# Side-chain replacements in a minibinder against a *Halocatena marina* DALR domain

Target, a DALR anticodon-binding domain-containing protein from *Halocatena marina* (possibly a single domain of it): MEQATALDGDTGPYVQYAATRGVNILRKADSDVPDSSDVTTQPLNEYDHQLAVQLARYPLVLQRCEERYDPAPLAQYLLDLAKSFNKFYHENRVLDAAKARERRLILVAATVHVFESAFEITGIPMLEQM

Starting minibinder, 73 residues: MSKKEKYKSPYGKKFMKRLRKQAKKLGVDKVLKDPNYHYTLKGPDKGDLIIINVKIDKDGLIELEVEKVDKDN

Co-folded model of the target and the binder:
């Protein structure tokens, strides 16, 4: 069966787990939200950059789905985003990142909001935190 | 195309309606026409915005800026 909008098999839970991980990071960081509007936005390393690239693709992916009348590009994108986020998370420190913490929390927040937007489109529920 | 089944027909209308709603919120039509394109997501706090600025040069190199602004009023 295709991986269209259902994200069946192991793909669906994988994407949902990644999104929940992002939500939990933000919840845990709640008391340390950056209070400066002059946050540096440059990529810090290759893992920060590859995640940022995926975030930049989201409008293009929505355009593709609309042009093709086809949910498959969004389903594949969610898998790619989840993989990129997990690699970013595993290869970086976020809450313990000292100077990079603020910029990485912004990347986490952007990732979570893209997941939320895409989950609203696809009907995939955001899992409750534990 | 490849593997159509009757079971997938409900996705077309509801999926597309939700897709167009999200695309409109992001400004996809305007975003993708602008060579200095950017789009906006909600920030971690109510009223905050995250702006993703994308610049693609003639060689396909992507330059990104991700910034948070307090947008509420």
């Amino acid at each position: 069966m295709e991986q269209a909008t259902a994200l069946d098999g192991d793909t669906g839970p994988y994407v949902q787990y990644a999104a929940t991980r992002g939500v939990n990071i933000l919840r845990k960081a709640d008391s340390d939200v950056p209070d400066s509007s002059d946050v540096t936005t440059q990529p810090l390393n290759e893992y920060d950059h590859q995640l940022a690239v995926q975030l930049a693709r989201y409008p293009l992916v929505l355009q593709r789905c609309e042009e093709r009348y086809d949910p498959a590009p969004l389903a594949q994108y969610l898998l790619d985003l989840a993989k990129s986020f997990n690699k970013f998370y595993h290869e970086n420190r976020v809450l313990d990142a000292a100077k990079a913490r603020e910029r990485r929390l912004i990347l986490v927040a952007a990732t979570v909001h893209v997941f939320e937007s895409a989950f609203e489109i696809t009907g995939i529920p955001m899992l409750e935190q534990m | 195309m490849s593997k159509k089944e009757k079971y997938k027909s409900p996705y077309g209308k509801k999926f597309m309606k939700r897709l167009r709603k999200q695309a409109k919120k992001l400004g996809v039509d305007k975003v993708l026409k602008d060579p200095n394109y950017h789009y906006t997501l909600k920030g971690p706090d109510k009223g905050d915005l995250i702006i993703i600025n994308v610049k693609i040069d003639k060689d396909g190199l992507i330059e990104l800026e991700v910034e948070k602004v307090d947008k509420d009023n």

The starting site was a mostly helical face of the target. Binder helix 2 lay against target Leu62, Cys65, Pro71, Leu74 and Ile121, helix 3 covered target Pro59, and helix 4 and two strands reached target Ala56, Ile106, Ala110 and His113.

All structures were computed, and the binding outcomes were derived from those models, not measured. Every replacement was made in the binder, and each design was built on and compared with the incumbent, the best design up to that point.

## 1. Lys21Phe and Tyr37Leu

The predicted binding outlook for Lys21Phe with Tyr37Leu was negative, and neither was kept. Lys21, in helix 2, had no steady target contact, whereas Tyr37, in helix 4, hydrogen-bonded to the backbone of target Ala56. A leucine side chain cannot make that bond, but the variant could not be placed confidently and the replacements were not separated.

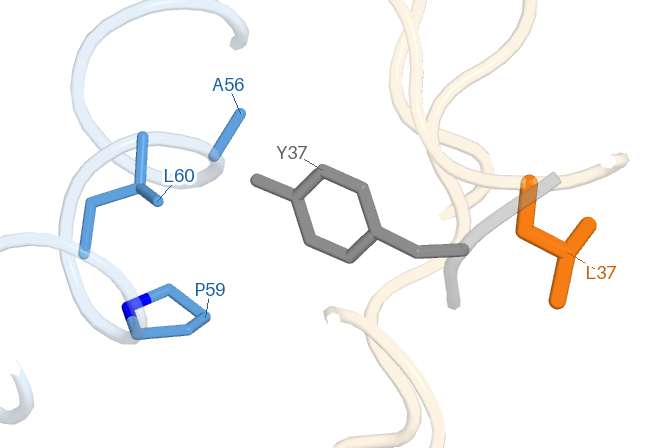
Tyr37Leu near target Ala56, Pro59 and Leu60, with the old side chain gray, the new one orange and target residues blue. Here and below, any dashes link polar atoms that lie close in one sampled model; the description keeps to bonds found in a majority of the models.

## 2. Tyr11Trp and Gln22Arg

Incorporating Tyr11Trp and Gln22Arg was predicted to reduce affinity, so both were dropped. In helix 2, Tyr11 had hydrogen-bonded to target Thr5, and Gln22 to target Ser117 while resting on Ile121. The variant gave no reliable pose. Either larger side chain might have disturbed a closely fitted polar contact.

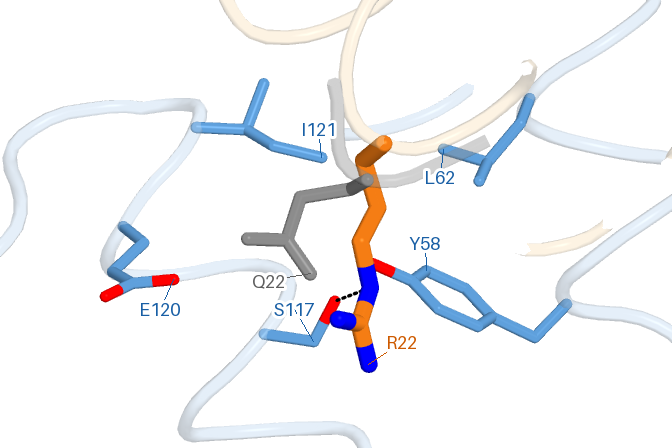
Gln22Arg beside target Ser117, Glu120 and Ile121.

## 3. Arg18Lys and Lys42Phe

With Arg18Lys and Lys42Phe in place, modelled binding was weaker than for the incumbent, which stood. Arg18, in helix 2, had packed against target Ile121. Lys42, in helix 4, had touched target His113 and hydrogen-bonded to it through its own backbone. Lysine preserved the charge at position 18 but lacked the flat guanidinium group; with the pose uncertain, neither replacement could be singled out.

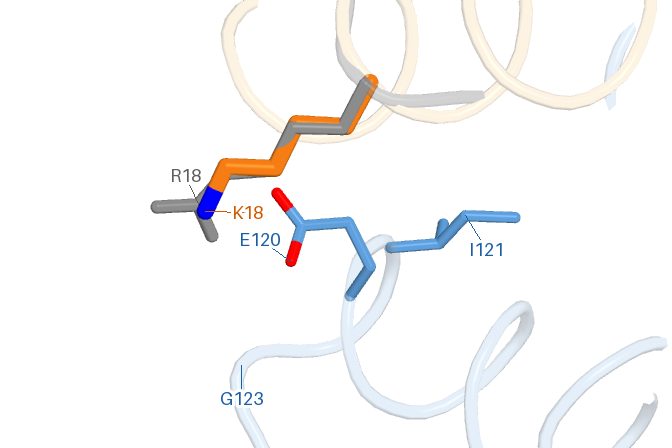
Arg18Lys near target Glu120, Ile121 and Gly123.

## 4. Arg18Phe and Lys42Arg

Against the incumbent, the Arg18Phe, Lys42Arg variant lost heavily on predicted affinity and was discarded. The same contacts with target Ile121 and His113 were at stake, and no dependable pose emerged. Lys42Arg was chemically conservative, which cast suspicion, without proof, on the rigid, uncharged ring at position 18.

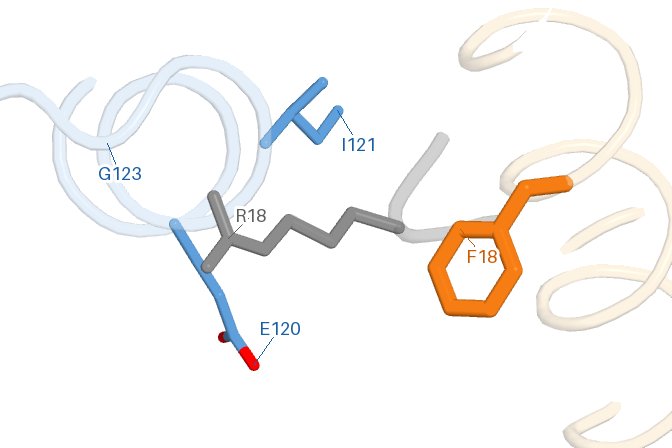
Arg18Phe near target Glu120, Ile121 and Gly123, with the variant superposed on the earlier design's pose.

## 5. Arg18Val

For Arg18Val alone, the computed binding outlook was unfavorable, and arginine was retained. The variant's placement was unresolved. Valine is short, β-branched and poorly suited to helices, so it plausibly offered less reach toward target Ile121. Together with the preceding designs, this suggested that hydrophobicity alone could not substitute for arginine here.

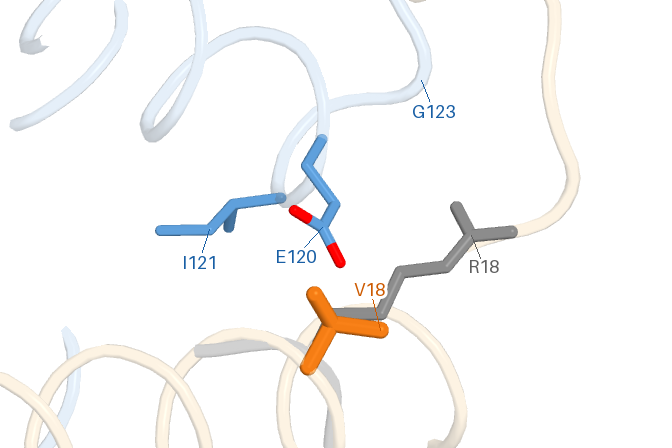
Arg18Val beside target Glu120, Ile121 and Gly123.

## 6. Arg18Pro and Leu19Ala

Introducing Arg18Pro and Leu19Ala was predicted to reduce affinity sharply, and the pair was rejected. Leu19 had packed among target Leu62, Cys65, Glu66 and Ile121, a space alanine would leave largely empty. Proline, lacking an amide hydrogen, could also have distorted helix 2. Both explanations remained inferences, as no convincing complex was obtained.

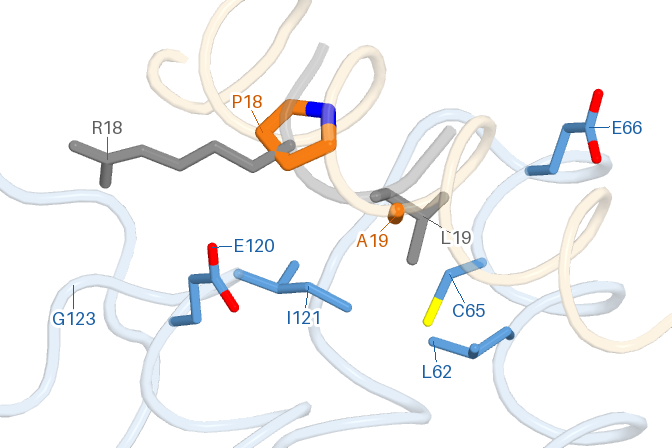
Arg18Pro and Leu19Ala near target Leu62, Cys65, Glu66 and Ile121.

## 7. Lys3Asp and Leu26Tyr

With Lys3Asp and Leu26Tyr present, predicted binding fell below that of the incumbent, and neither was adopted. Lys3, in helix 1, had no regular target partner; Leu26, in helix 2, had rested on target Tyr58. Crowding by the larger ring or the charge reversal could have contributed, but the pose was too uncertain to tell.

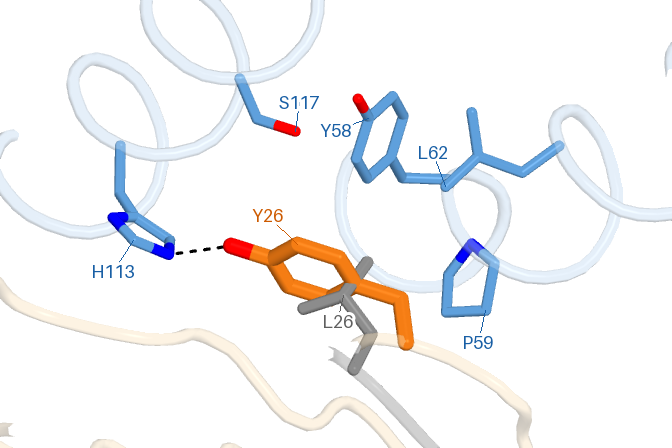
Leu26Tyr among target Tyr58, Pro59, Leu62, His113 and Ser117.

## 8. Glu5Leu and Leu32Val

The Glu5Leu, Leu32Val variant lost to the incumbent on modelled affinity and was set aside. Glu5, in helix 1, made no lasting target contact, while Leu32, in helix 3, covered target Pro59, Leu60 and Gln63. The shorter valine may have covered this patch less well, although no trustworthy pose was available to confirm it.

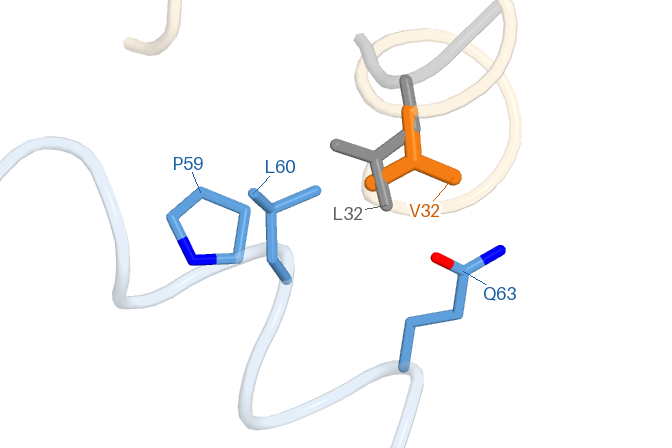
Leu32Val facing target Pro59, Leu60 and Gln63.

## 9. Val31Thr and Leu41Tyr

The binding forecast for Val31Thr with Leu41Tyr was negative, leaving the incumbent unchanged. Val31, in helix 3, had no consistent target contact. Leu41, in helix 4, had nestled against target Ala110, His113 and Val114. Tyrosine may have been too bulky there, or threonine too polar for the binder's own packing; the variant was not positioned with confidence.

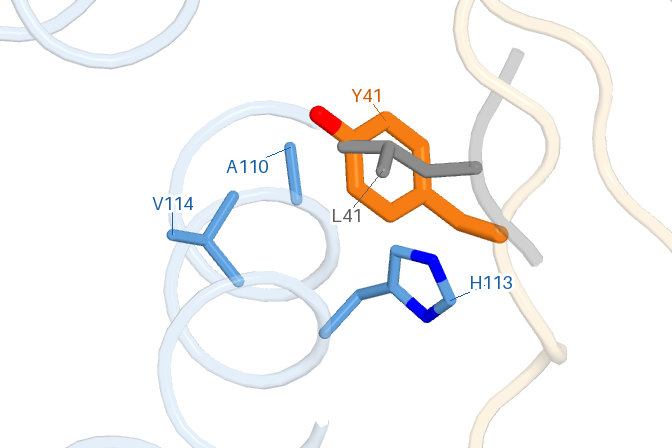
Leu41Tyr against target Ala110, His113 and Val114.

## 10. Asn53Gly and Asp59Tyr

Incorporating Asn53Gly and Asp59Tyr was predicted to boost affinity, and this design became the incumbent. Neither position 53, in strand 1, nor position 59, in a loop, contacted the target steadily before or after, so the effect appeared indirect.

Elsewhere, binder Tyr37 gained packing on target Ala56, and binder Tyr39 and Ile52 on target Leu55, while binder Val54 and Leu64 left Ala56. Binder Asp29 also no longer lay close to the like-charged target Glu66. Better packing and less repulsion could account for the gain, which could not be assigned to either replacement.

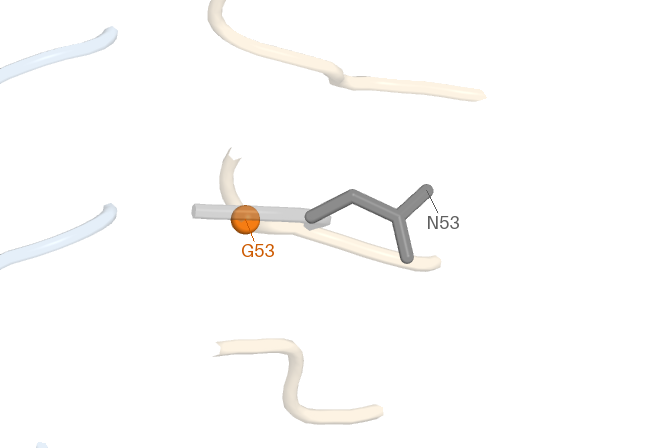
Asn53Gly, with no target residue near enough to be drawn.

## 11. Glu63Tyr and Leu64Met

With Glu63Tyr and Leu64Met in strand 2, computed binding was about the same as for the incumbent, and neither was carried forward. Tyr63 only grazed target His49, where glutamate had made no steady contact. The flexible Met64 kept leucine's contacts with target His49, Ala52 and Val53 and added Ala56, but binder Phe15 lost target Cys65. These small changes may have offset each other.

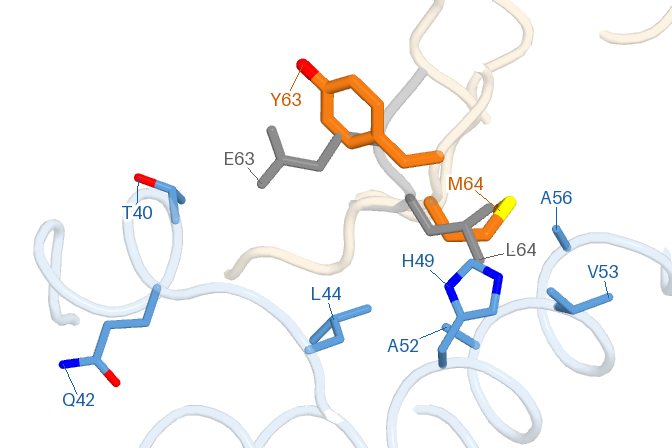
Glu63Tyr and Leu64Met near target His49, Ala52, Val53 and Ala56.

## 12. Ile52Leu

Against the incumbent, the Ile52Leu variant lost on predicted affinity and was not kept. Ile52, in strand 1, had packed on target Leu55, Ala56 and Ala110; leucine held none of these steadily. The pose shifted, and although binder Val54 gained target Ala56, binder Tyr37, Tyr39 and Ile50 lost packing on target Ala56, Leu55 and Ala109, respectively. Isoleucine's β-branched shape probably suited both the strand and this surface better.

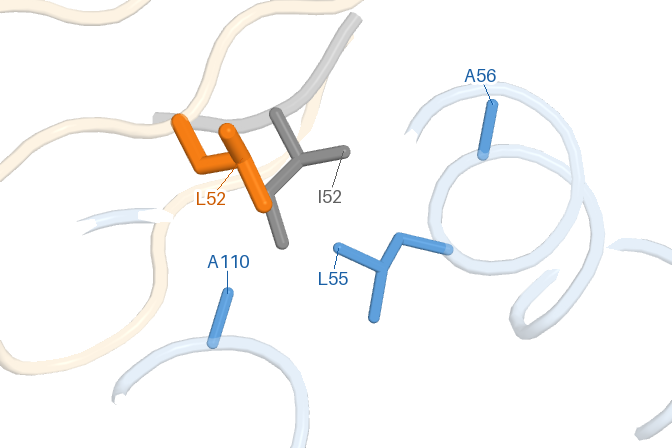
Ile52Leu beside target Leu55, Ala56 and Ala110.

## 13. Tyr11Thr

The predicted outlook for Tyr11Thr was neutral, and tyrosine stayed. In the incumbent, Tyr11 only brushed target Thr5, and threonine likewise skimmed target Ala4. The pose moved, bringing binder Tyr7 onto target Leu7, Ile124 and Pro125 and taking binder Phe15 off target Cys65. The ring at position 11 thus seemed dispensable.

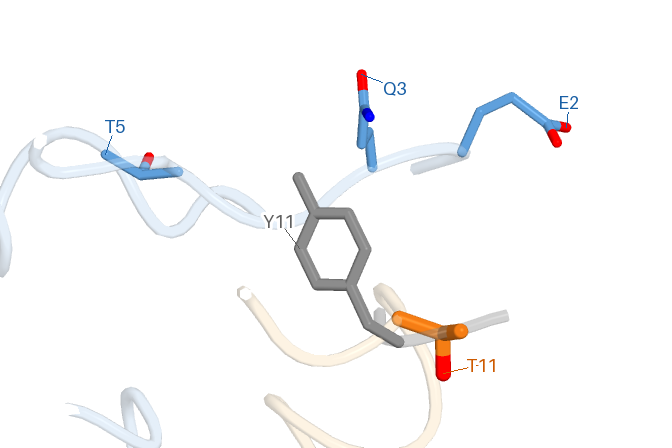
Tyr11Thr near target Glu2, Gln3 and Thr5.

## 14. Gly12Leu and Ile62Leu

Adding Gly12Leu and Ile62Leu was predicted to raise affinity, and both entered the incumbent. Gly12, in helix 2, had made no steady contact, whereas Leu12 packed on target Tyr69 and Pro71. Binder Phe15 also gained target Thr122. Position 62, in strand 2, had no stable target contact with either side chain. Leu12 was the likelier contributor, covering nonpolar rings and favoring helix more than glycine does, but it was not tested alone.

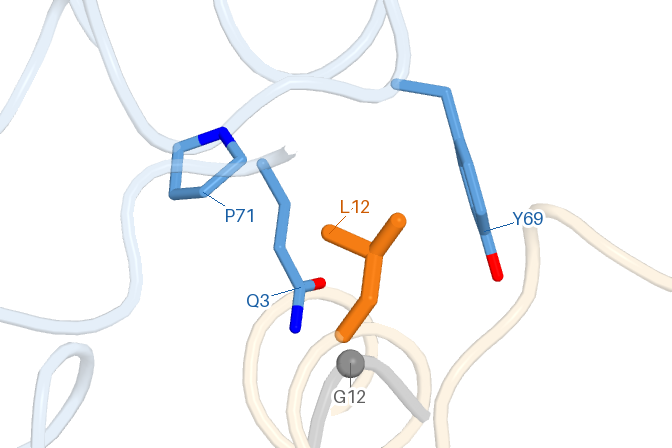
Gly12Leu near target Gln3, Tyr69 and Pro71.

## 15. Pro44Ile

With Pro44Ile in place, modelled binding was far stronger than for the incumbent, which this design replaced. Pro44, in helix 4, had packed on target Ala109, yet Ile44 only lightly touched target His49 and Val53, too little to explain the gain directly.

The pose had shifted. Binder Asp45 formed a salt bridge with target Arg57, and binder Ile51 and Leu32 gained packing on target Leu44 and Pro59, respectively. Binder Leu26 left target Tyr58, and binder Tyr39 lost its hydrogen bond and packing with target Leu55. In this arrangement, binder strand 1 made backbone hydrogen bonds with target Asp35, Ser37 and Val39. Removing proline's backbone constraint may have allowed the reorganization.

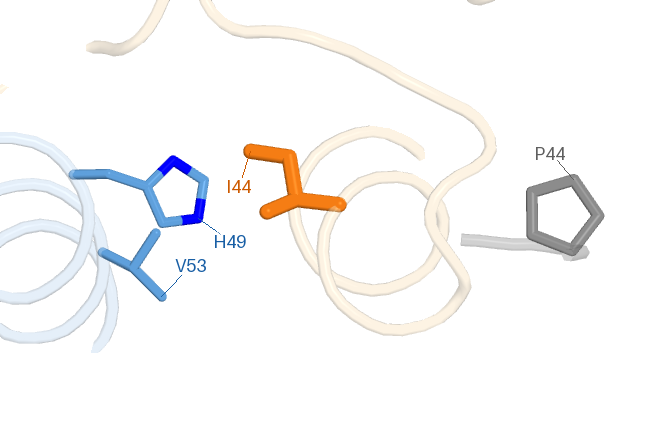
Pro44Ile near target His49 and Val53, with the earlier binder superposed on the variant's pose.

## 16. Lys8Arg and Tyr37Phe

The Lys8Arg, Tyr37Phe variant tied with the incumbent on predicted affinity and was not adopted. Arg8, in a loop, lost the packing that lysine had made on target Tyr69. Phe37 gave up the hydrogen bond to the backbone of target Ala56 but still lay on Pro59 and Leu60. In this pose, the ring appeared to matter more than its hydroxyl.

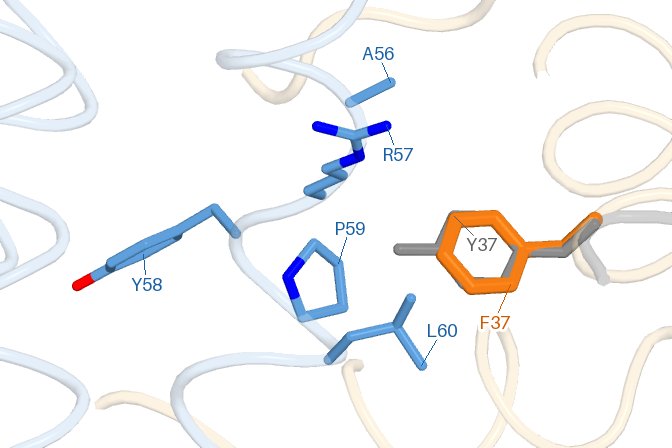
Tyr37Phe alongside target Ala56, Arg57, Pro59 and Leu60.

## 17. Lys8Gln

The computed binding outlook for Lys8Gln was neutral, so lysine remained. Glutamine made only glancing contact with target Tyr69, on which lysine had packed. As with arginine, loosening this contact carried no evident cost, suggesting that it was peripheral.

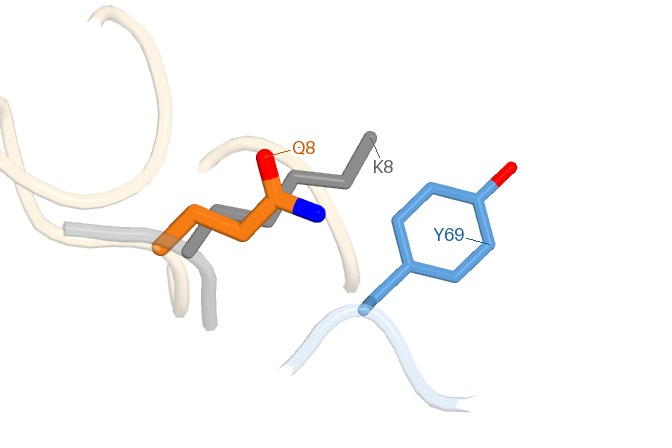
Lys8Gln next to target Tyr69.

## 18. Leu61Ser

Incorporating Leu61Ser was predicted to leave affinity essentially unchanged, and it was not retained. Leu61, in strand 2, had marginal contacts with target Tyr58, Pro59, His113 and Val114; serine grazed only His113. Binder Leu26, Val54 and Ile56 gained packing on target Tyr58, Arg103 and Ala110, respectively, while binder Lys8 left target Tyr69. Leucine apparently buried little here, or these adjustments compensated.

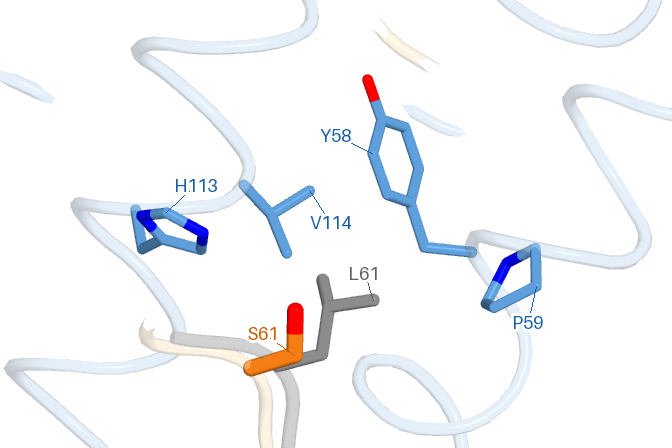
Leu61Ser near target Tyr58, Pro59, His113 and Val114.

## 19. Lys55Gly and Leu61Asn

With Lys55Gly and Leu61Asn in place, predicted binding roughly matched that of the incumbent, which was kept. Lys55, in strand 1, had packed on target Ser36; glycine only skimmed target Asp35, Ser36 and Ile106. Asn61, like serine, just reached target His113. Binder Leu26 and Val54 again gained target Tyr58 and Arg103, and binder Leu64 lost target Ala52. Neither original side chain seemed essential.

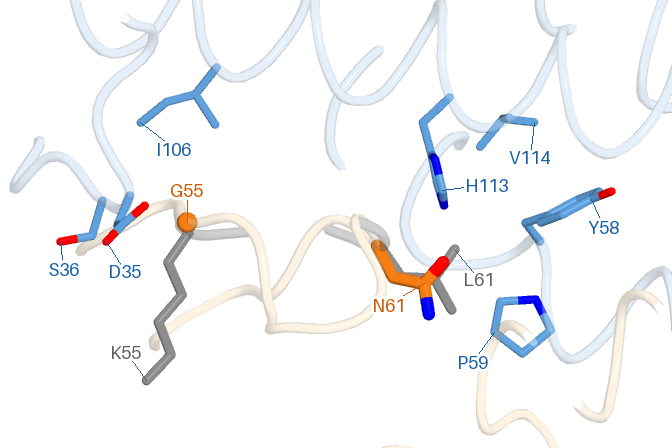
Lys55Gly and Leu61Asn near target Asp35, Ser36, Ile106 and His113.

## The best design

Design 15 was the best overall, with a confidently modelled interface and far stronger predicted binding than the start. It carried Gly12Leu, Pro44Ile, Asn53Gly, Asp59Tyr and Ile62Leu.

Final sequence: MSKKEKYKSPYLKKFMKRLRKQAKKLGVDKVLKDPNYHYTLKGIDKGDLIIIGVKIDKYGLLELEVEKVDKDN

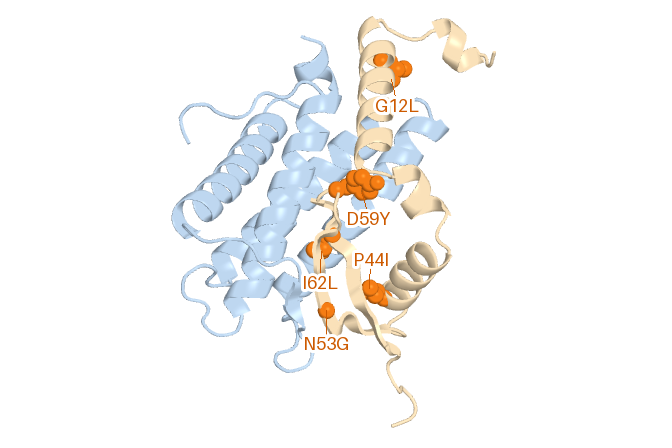
The final complex, with the target pale blue, the binder pale orange and side chains that differ from the start as orange spheres.

## What the predictions favored at this target

The predictions favored a hydrophobic face on binder helix 2, with Leu12, Phe15, Met16 and Leu19 covering target Leu62, Cys65, Tyr69, Pro71, Leu74 and Ile121. Long polar side chains bordered it: binder Arg18 lay on target Ile121, binder Gln22 hydrogen-bonded to target Ser117, and binder Arg20 paired with target Glu66. The patch around target Pro59 and Leu60 was covered by aliphatic binder Val28, Val31 and Leu32 and an aromatic ring, tyrosine or phenylalanine, at position 37.

The favored pose also paired binder Asp45 with target Arg57 and ran the backbone of binder Ile52, Val54 and Ile56, all β-branched, along target residues 35 to 39. Nonpolar binder Leu62 and Leu64 covered the helix bearing target Ala52, Leu55 and Ala56. Binder positions 8, 11, 55 and 61 tolerated the changes that tied, without predicted benefit.

The models argued against proline at binder position 44 and, in the earlier poses, against valine at 18 and leucine at 52. Every other replacement of Arg18 was also disfavored, as were smaller side chains at 19 and 32 and bulkier ones at 22, 26 and 41, although those warnings rested on paired replacements with uncertain poses.